# Substitutions in a minibinder against formylmethanofuran dehydrogenase

The target was formylmethanofuran dehydrogenase from Chloroflexota, possibly a single domain of it.

Target sequence: MSILQSLLEESAAHHNHLCPRQVLGVRMGLLAGNLLGMKLPQTKKLMYTFVESDGCGMGGISTATGCKERRRTLRVLDFGKLAATFVELANGRSLRIYPHPQAREKAIAALPNVRGRWQRQLQAYQFLSDEDLFVVQPVRLTVSMKKIISRPKLRVNCNSCGEEIGNEREIIQNGYTLCRSCAGESYYQIELDPAFTETHESILVPKTNGSMNHVYSNHHHYQQV

Starting binder sequence: MSRTTELGRELVEKLSAVADGEKNRPEKFRKVAEEYRAKAENEKDREVVETLLGFWRSYYIKL

Predicted starting complex, target first:
């Protein structure tokens, strides 16, 4: 049994299936270990990983490297890309790895007699070379690893909204300490329209973790989770 | 295409033919496994061969 096959089985068990993005994620992690001279997976906090999207690709990377959010060795940055930056913590050497722009086309072309583009990717990603599948970029971080891995964990409050900010997510703007929302990166606005802010009923929920689709509107607007 | 990549492509095609067949799938799988293990000349070849054999055994050659 190969190390790749073992890691693919482990990744698939966590997601109850194996998909092409998991294969890429596992292989990206293994490639990073080889290039940095690290034996992976590891649990001794020798590597830190920034992942640019969540999902099964991140699951594959986490499986191959042993880097995990729970262990403070992995951070998800929501850029919507299957890409990751692998940091050797001893010296700060950092490699960003992402799928070659033609990796999908190469995988599909490699297996012309296999039915289905998904199956071609799933299988070809297991045997195509690293050079066919990936681009490696030596990079320099714009964030402080010392702050990210420091102990005890630092907390600050947003000068605008007062909410507590952890994990070095604060933004310094004109001498003020701000959360991302107050610094102009909000994904929401406070709802002020009375049609959407008035609530006359409790939300019905299932016992211990279920839910009823009983909505916040008192006029039968919506009731789905 | 490297020799390792071509070996992997050939192996997938051979395993596909085993899975599409109706008779003697375990015997045919074992023969394909022996053939491709013998063709592996280095660690990269062995990794590809064992990975694909493990994958196909897990997902496709159970019947």
């Amino acid at each position: 049994m190969s190390i790749l096959q073992s890691l693919l089985e482990e990744s698939a068990a966590h997601h109850n299936h194996l998909c092409p993005r998991q294969v890429l994620g596992v292989r990206m992690g293994l490639l990073a270990g080889n290039l940095l001279g690290m034996k992976l997976p590891q649990t001794k906090k020798l590597m830190y990983t920034f992942v640019e999207s969540d999902g099964c690709g991140m699951g594959g990377i986490s499986t191959a490297t042993g880097c995990k959010e729970r262990r403070r060795t992995l951070r998800v940055l929501d850029f919507g890309k299957l890409a990751a930056t692998f940091v050797e913590l001893a010296n700060g050497r950092s490699l960003r790895i992402y799928p070659h722009p033609q990796a999908r086309e190469k995988a599909i072309a490699a297996l012309p007699n296999v039915r289905g583009r998904w199956q071609r990717q799933l299988q070809a990603y297991q045997f195509l070379s690293d050079e066919d599948l990936f681009v490696v970029q030596p990079v320099r971080l714009t964030v402080s690893m010392k702050k990210i891995i420091s102990r005890p964990k630092l907390r600050v409050n947003c000068n605008s909204c007062g909410e507590e900010i952890g994990n070095e997510r604060e933004i310094i703007q004109n001498g003020y300490t701000l959360c991302r929302s107050c610094a102009g990166e909000s994904y929401y606005q406070i709802e002020l329209d009375p049609a959407f802010t008035e609530t006359h009923e409790s939300i019905l929920v299932p016992k211990t973790n279920g839910s009823m689709n009983h909505v916040y509107s008192n006029h039968h607007h919506y009731q789905q989770v | 295409m490297s020799r390792t990549t071509e070996l992997g492509r050939e192996l997938v095609e051979k395993l596909s033919a085993v899975a599409d067949g109706e008779k003697n799938r375990p015997e045919k799988f074992r023969k394909v496994a022996e053939e491709y293990r013998a063709k592996a000349e280095n660690e990269k070849d062995r990794e590809v061969v064992e990975t694909l054999l493990g994958f196909w055994r897990s997902y496709y050659i159970k019947l």

All structures, and all effects on binding, were computed rather than measured.

## 1. p.Thr5Ser + p.Val12Ala + p.Tyr60Lys

With p.Thr5Ser + p.Val12Ala + p.Tyr60Lys introduced, the binder's predicted affinity rose. In its first helix, Thr5 had rested against target Phe127, whereas Ser5 hydrogen-bonded to the backbone of target Phe127 and Ser129. Ala12 touched only target Leu111, and Lys60, in a loop, gave up the tyrosine's hydrogen bond to target Gln119. The serine's bonds plausibly helped, although no substitution was isolated. This candidate became the baseline.

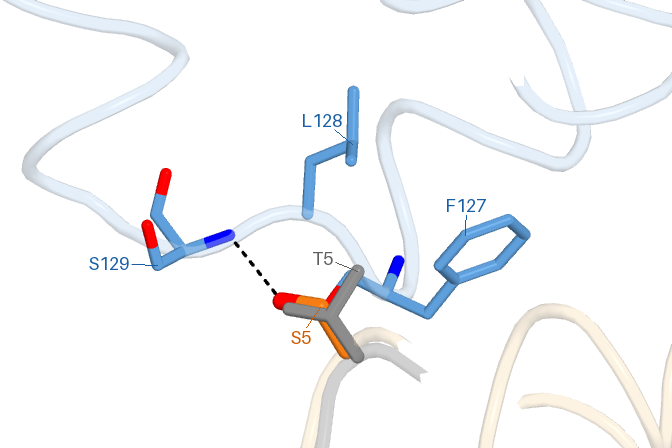
Close-up of p.Thr5Ser with target Phe127, Leu128 and Ser129, showing the old side chain in gray, the new in orange and target residues in blue. In every panel, a dashed line is a polar contact in that particular model; the text goes by what most predictions agree on, which may be fewer bonds.

## 2. p.Glu50Gln + p.Phe55Leu + p.Lys62Gln

With p.Glu50Gln + p.Phe55Leu + p.Lys62Gln, the binder was expected to bind far less avidly. In its third helix, Phe55 had spanned target Leu18, Leu122, Gln123 and Gln126; the smaller leucine reached only Leu8 and Leu18. Binder Gln50 gained a hydrogen bond to target Gln5, while position 62 stayed clear of the target. Losing the broad aromatic surface was the likeliest cause. The baseline was retained.

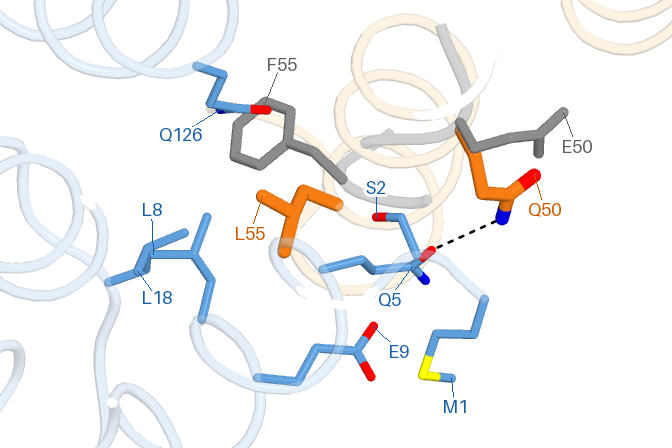
Close-up of p.Phe55Leu and p.Glu50Gln with target residues including Gln5, Leu8, Leu18 and Gln126.

## 3. p.Ser16Asn

The substitution p.Ser16Asn made the binder bind better in the model. Ser16, in the first helix, had only grazed target Val114. The longer asparagine lay against it and hydrogen-bonded to target Gln123, an amide pairing that apparently outweighed the loss of binder Glu13's bond to the backbone of target Asn113. Asn16 was carried forward.

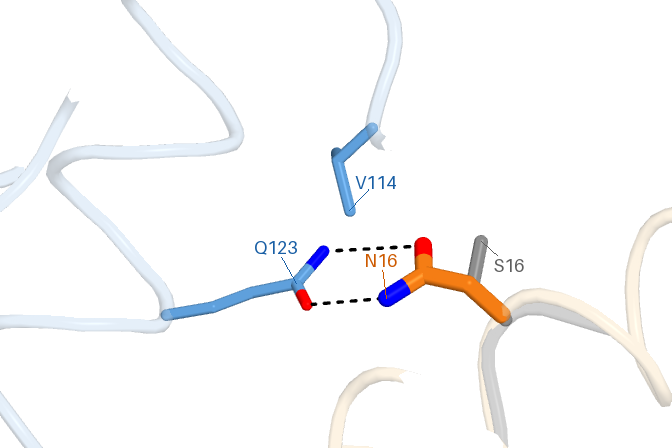
Close-up of p.Ser16Asn with target Val114 and Gln123.

## 4. p.Ala17Val

Carrying p.Ala17Val, the binder was predicted to bind much like the baseline. Neither residue at this first-helix position made lasting contact with the target, so the added bulk presumably had nothing to engage. The substitution was not adopted.

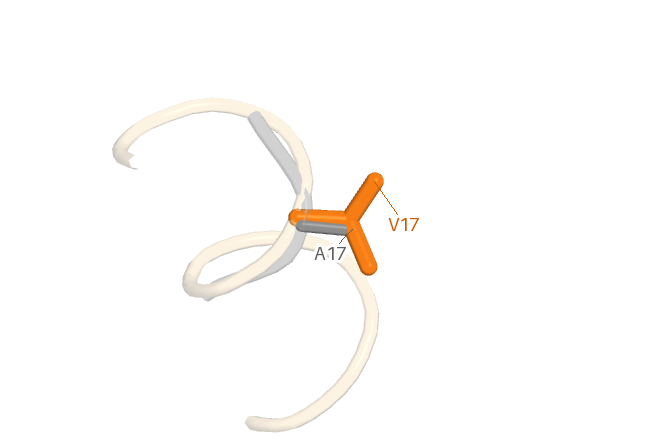
Close-up of p.Ala17Val, with no target residue near enough to be drawn.

## 5. p.Ser5Ala + p.Arg9Met + p.Lys60Glu

With p.Ser5Ala + p.Arg9Met + p.Lys60Glu introduced, computed affinity fell. Lacking a hydroxyl, binder Ala5 lost the bonds to the backbone of target Phe127 and Ser129 and instead touched Leu128. Met9 preserved the arginine's contacts with target Ala110 and Phe127, and position 60 remained at the fringe of the interface. This pointed to the serine's removal without proving it responsible. The baseline stood.

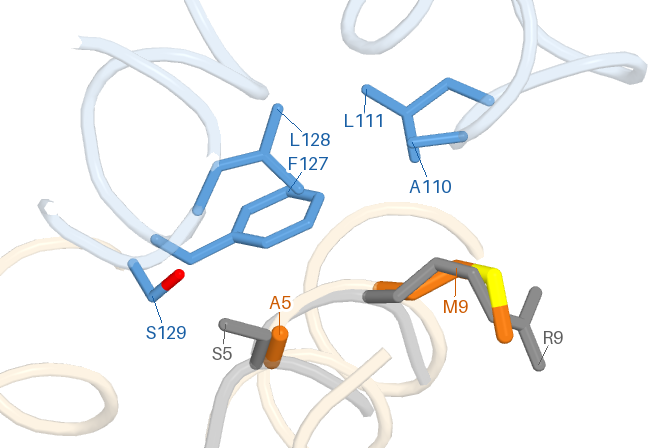
Close-up of p.Arg9Met and p.Ser5Ala with target Ala110, Leu111, Phe127, Leu128 and Ser129.

## 6. p.Glu47Lys

With p.Glu47Lys, the model suggested less avid binding. Glu47, in the binder's third helix, had contacted target Ser2 and hydrogen-bonded to the backbone of Leu4; lysine merely brushed Ser2. Target Leu4 lies near the start of a helix, where free backbone NH groups would be expected to suit a carboxylate better than a positive amine. Glu47 was kept.

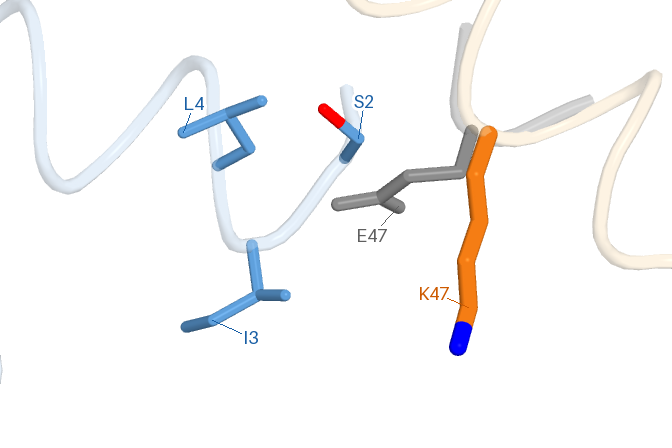
Close-up of p.Glu47Lys with target Ser2, Ile3 and Leu4.

## 7. p.Phe55Tyr

The substitution p.Phe55Tyr made little difference to predicted binding. Tyrosine maintained the phenylalanine's contacts with target Leu18, Leu122 and Gln126, and its backbone formed a hydrogen bond to target Gln5. The shared ring seemed to be what mattered, with the hydroxyl merely tolerated. Phe55 remained in the baseline.

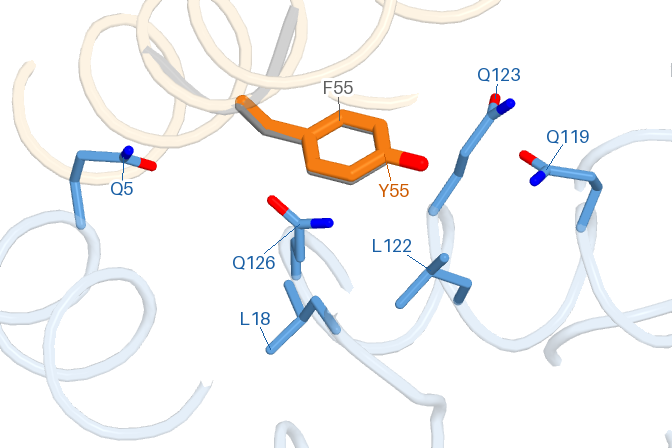
Close-up of p.Phe55Tyr with target residues including Gln5, Leu18, Leu122 and Gln126.

## 8. p.Arg9Ile + p.Glu47Gln + p.Val48Ala

Carrying p.Arg9Ile + p.Glu47Gln + p.Val48Ala, the binder was computed to bind far worse than the baseline. Ile9 and Ala48 still reached target Phe127, though with shorter side chains. Neutral Gln47 touched target Leu4 without bonding to its backbone, and binder Ser5 lost its bond to the Phe127 backbone. Thinner packing and lost hydrogen bonds may have acted together. None of these substitutions was kept.

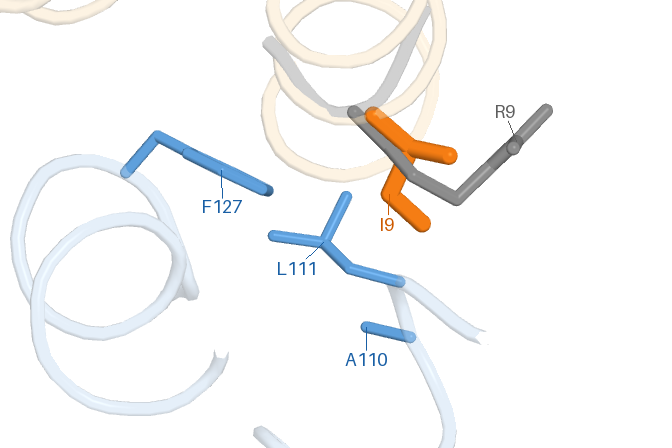
Close-up of p.Arg9Ile with target Ala110, Leu111 and Phe127.

## 9. p.Leu52Phe

With p.Leu52Phe introduced, modelled affinity declined. Leu52, in the binder's third helix, had lain against target Gln126 and Phe127. The bulkier ring met Gln123 and Gln126 instead, suggesting that it could not fit the space beside Phe127 and exchanged a hydrophobic partner for a polar one. Leu52 was retained.

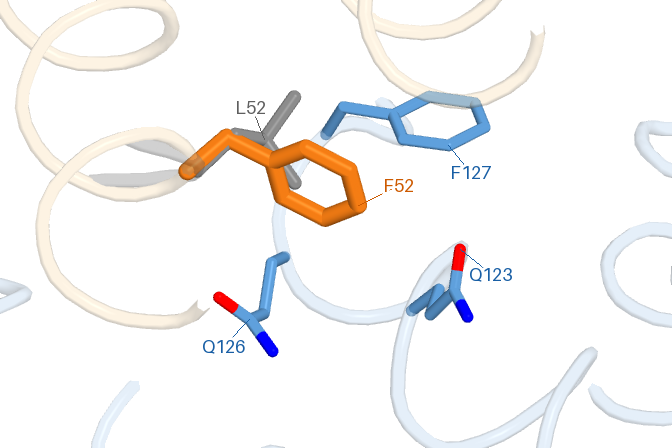
Close-up of p.Leu52Phe with target Gln123, Gln126 and Phe127.

## 10. p.Phe55Asn + p.Ser58Tyr + p.Tyr59Trp

With p.Phe55Asn + p.Ser58Tyr + p.Tyr59Trp, the binder was expected to bind less avidly. Asn55 left the phenylalanine's site and touched only target Leu8. Tyr58 traded the serine's hydrogen bond to target Glu9 for contacts with target Ala12, His17 and Leu18, while Trp59 shifted from Leu18 to Gln123. These larger rings, and a new salt bridge between binder Arg57 and target Glu9, apparently could not replace Phe55. The baseline was unchanged.

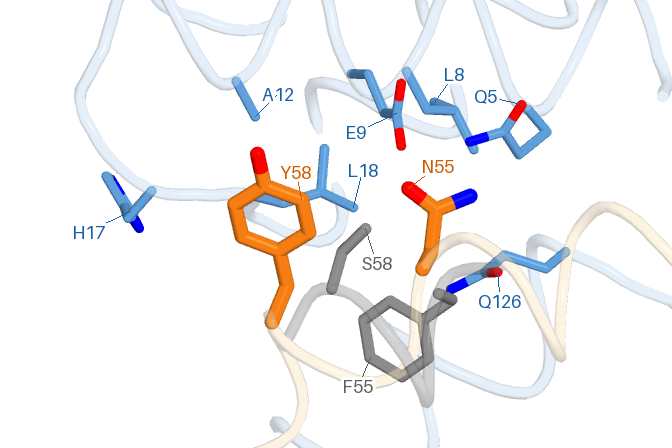
Close-up of p.Phe55Asn and p.Ser58Tyr with target residues including Leu8, Glu9, Ala12, His17 and Leu18.

## 11. p.Arg9Phe + p.Glu13Arg + p.Phe55Lys

Together, p.Arg9Phe + p.Glu13Arg + p.Phe55Lys made predicted binding far worse. The binder could not be placed reliably on the target, so its new contacts were unknown. The original residues had covered target Ala110 and Phe127 (Arg9), Leu111 (Glu13), and Leu18, Leu122 and Gln126 (Phe55). A charge beside those last leucines was probably unfavorable, but the effects could not be separated. The candidate was set aside.

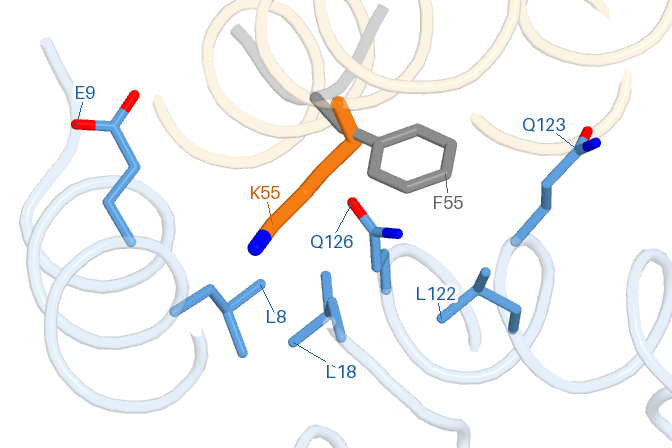
Close-up of p.Phe55Lys, overlaid on the earlier design's pose, with target residues including Leu18, Leu122 and Gln126.

## 12. p.Ala17Val + p.Trp56Phe + p.Tyr59Gln

Carrying p.Ala17Val + p.Trp56Phe + p.Tyr59Gln, the binder was predicted to bind better than the baseline. Val17 again stayed off the target. In the third helix, Phe56 kept the tryptophan's contact with target Gln123, Gln59 relinquished target Leu18, and neighboring Phe55 regained contact with Gln123. Since p.Ala17Val alone had been neutral, the benefit probably arose at position 56 or 59, though the contacts did not clearly explain it. All three were carried forward.

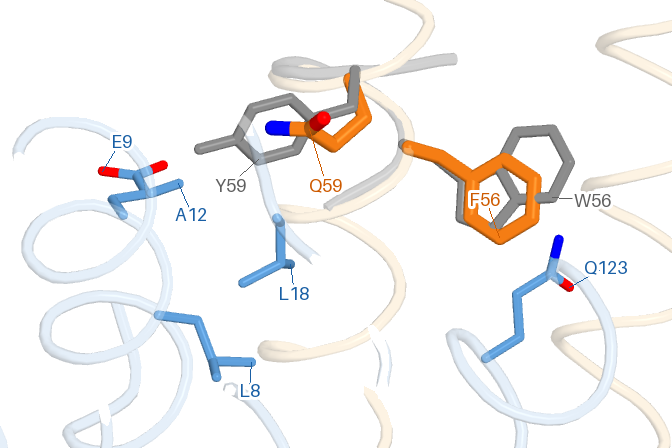
Close-up of p.Tyr59Gln and p.Trp56Phe with target residues including Leu18 and Gln123.

## 13. p.Phe55Asn

With p.Phe55Asn introduced alone, computed affinity fell. Asparagine hydrogen-bonded to target Gln126 but lost Leu18, Leu122 and Gln123. A small amide seemed unable to substitute for a ring covering this partly hydrophobic surface, consistent with candidate 10. Phe55 was kept.

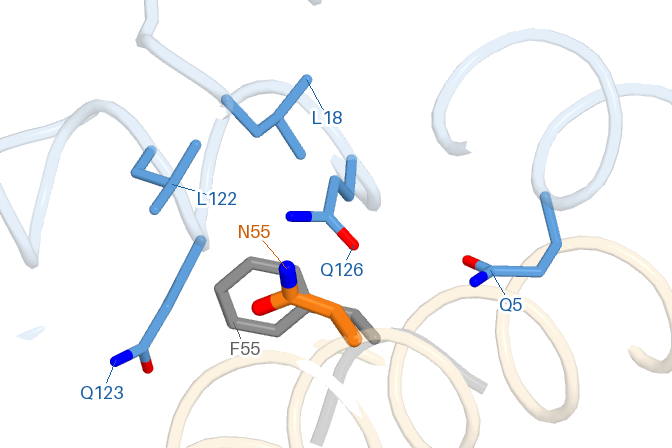
Close-up of p.Phe55Asn with target Gln5, Leu18, Leu122, Gln123 and Gln126.

## 14. p.Ser5His + p.Glu50Pro + p.Phe55His

With p.Ser5His + p.Glu50Pro + p.Phe55His, the model indicated much less avid binding. His5 touched target Phe127 and Leu128 but lacked the serine's hydrogen bonds. The smaller, more polar ring of His55 bonded to target Gln126 and kept Leu122, yet lost Leu18 and Gln123. Pro50 contacted target Ser2 and may have strained the binder's third helix. Any of these could have contributed, and the baseline stood.

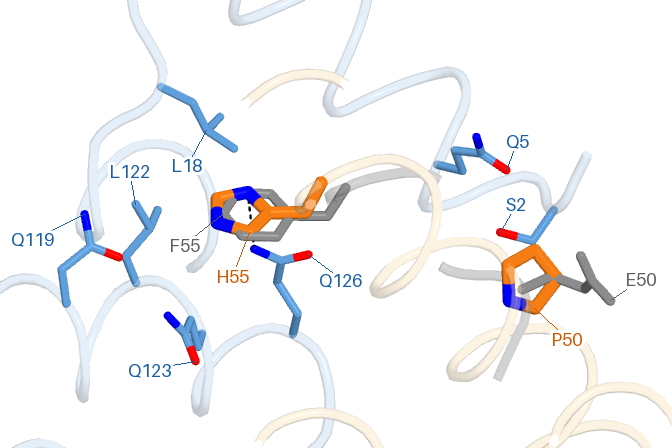
Close-up of p.Phe55His and p.Glu50Pro with target residues including Ser2, Leu18, Leu122 and Gln126.

## 15. p.Ala12Met

The substitution p.Ala12Met made the binder bind worse in the prediction. In this baseline, Ala12 touched target Phe127, and methionine additionally reached Leu111 and Gln123. However, binder Asn16, Thr51 and Phe56 lost contact with target Val114, Gln126 and Gln123, respectively, suggesting that the long side chain displaced its neighbors. Ala12 was retained.

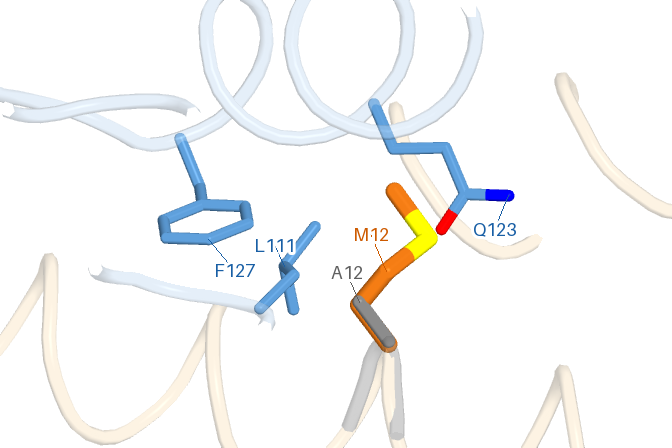
Close-up of p.Ala12Met with target Leu111, Gln123 and Phe127.

## Final design and the target's preferences

Candidate 12 was the best overall, with a confidently modelled interface and far better predicted binding than the starting design. It carried p.Thr5Ser + p.Val12Ala + p.Ser16Asn + p.Ala17Val + p.Trp56Phe + p.Tyr59Gln + p.Tyr60Lys.

Final binder sequence: MSRTSELGRELAEKLNVVADGEKNRPEKFRKVAEEYRAKAENEKDREVVETLLGFFRSQKIKL

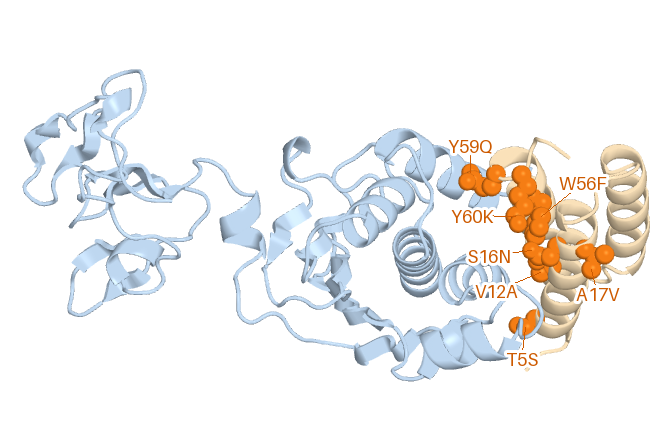
The final complex, with the target in pale blue, the binder in pale orange and side chains differing from the start as orange spheres.

The predictions favored a binder that surrounded target Phe127 with Arg9, Ala12, Val48 and Leu52, and laid phenylalanine or tyrosine at position 55 across target Leu18, Leu122 and Gln126. They also favored asparagine at 16 to bond with target Gln123 and, less certainly, serine at 5 to bond with the backbone of target Phe127 and Ser129. Near the target's N-terminus, glutamate was preferred to lysine at binder position 47, although its backbone bond was absent from the final model. Binder Thr51, which bonded to target Ser2, was never varied.

The predictions argued against extra bulk at binder positions 12 and 52, a positive charge at 47, and smaller or non-aromatic residues at 55, even when these brought a new hydrogen bond.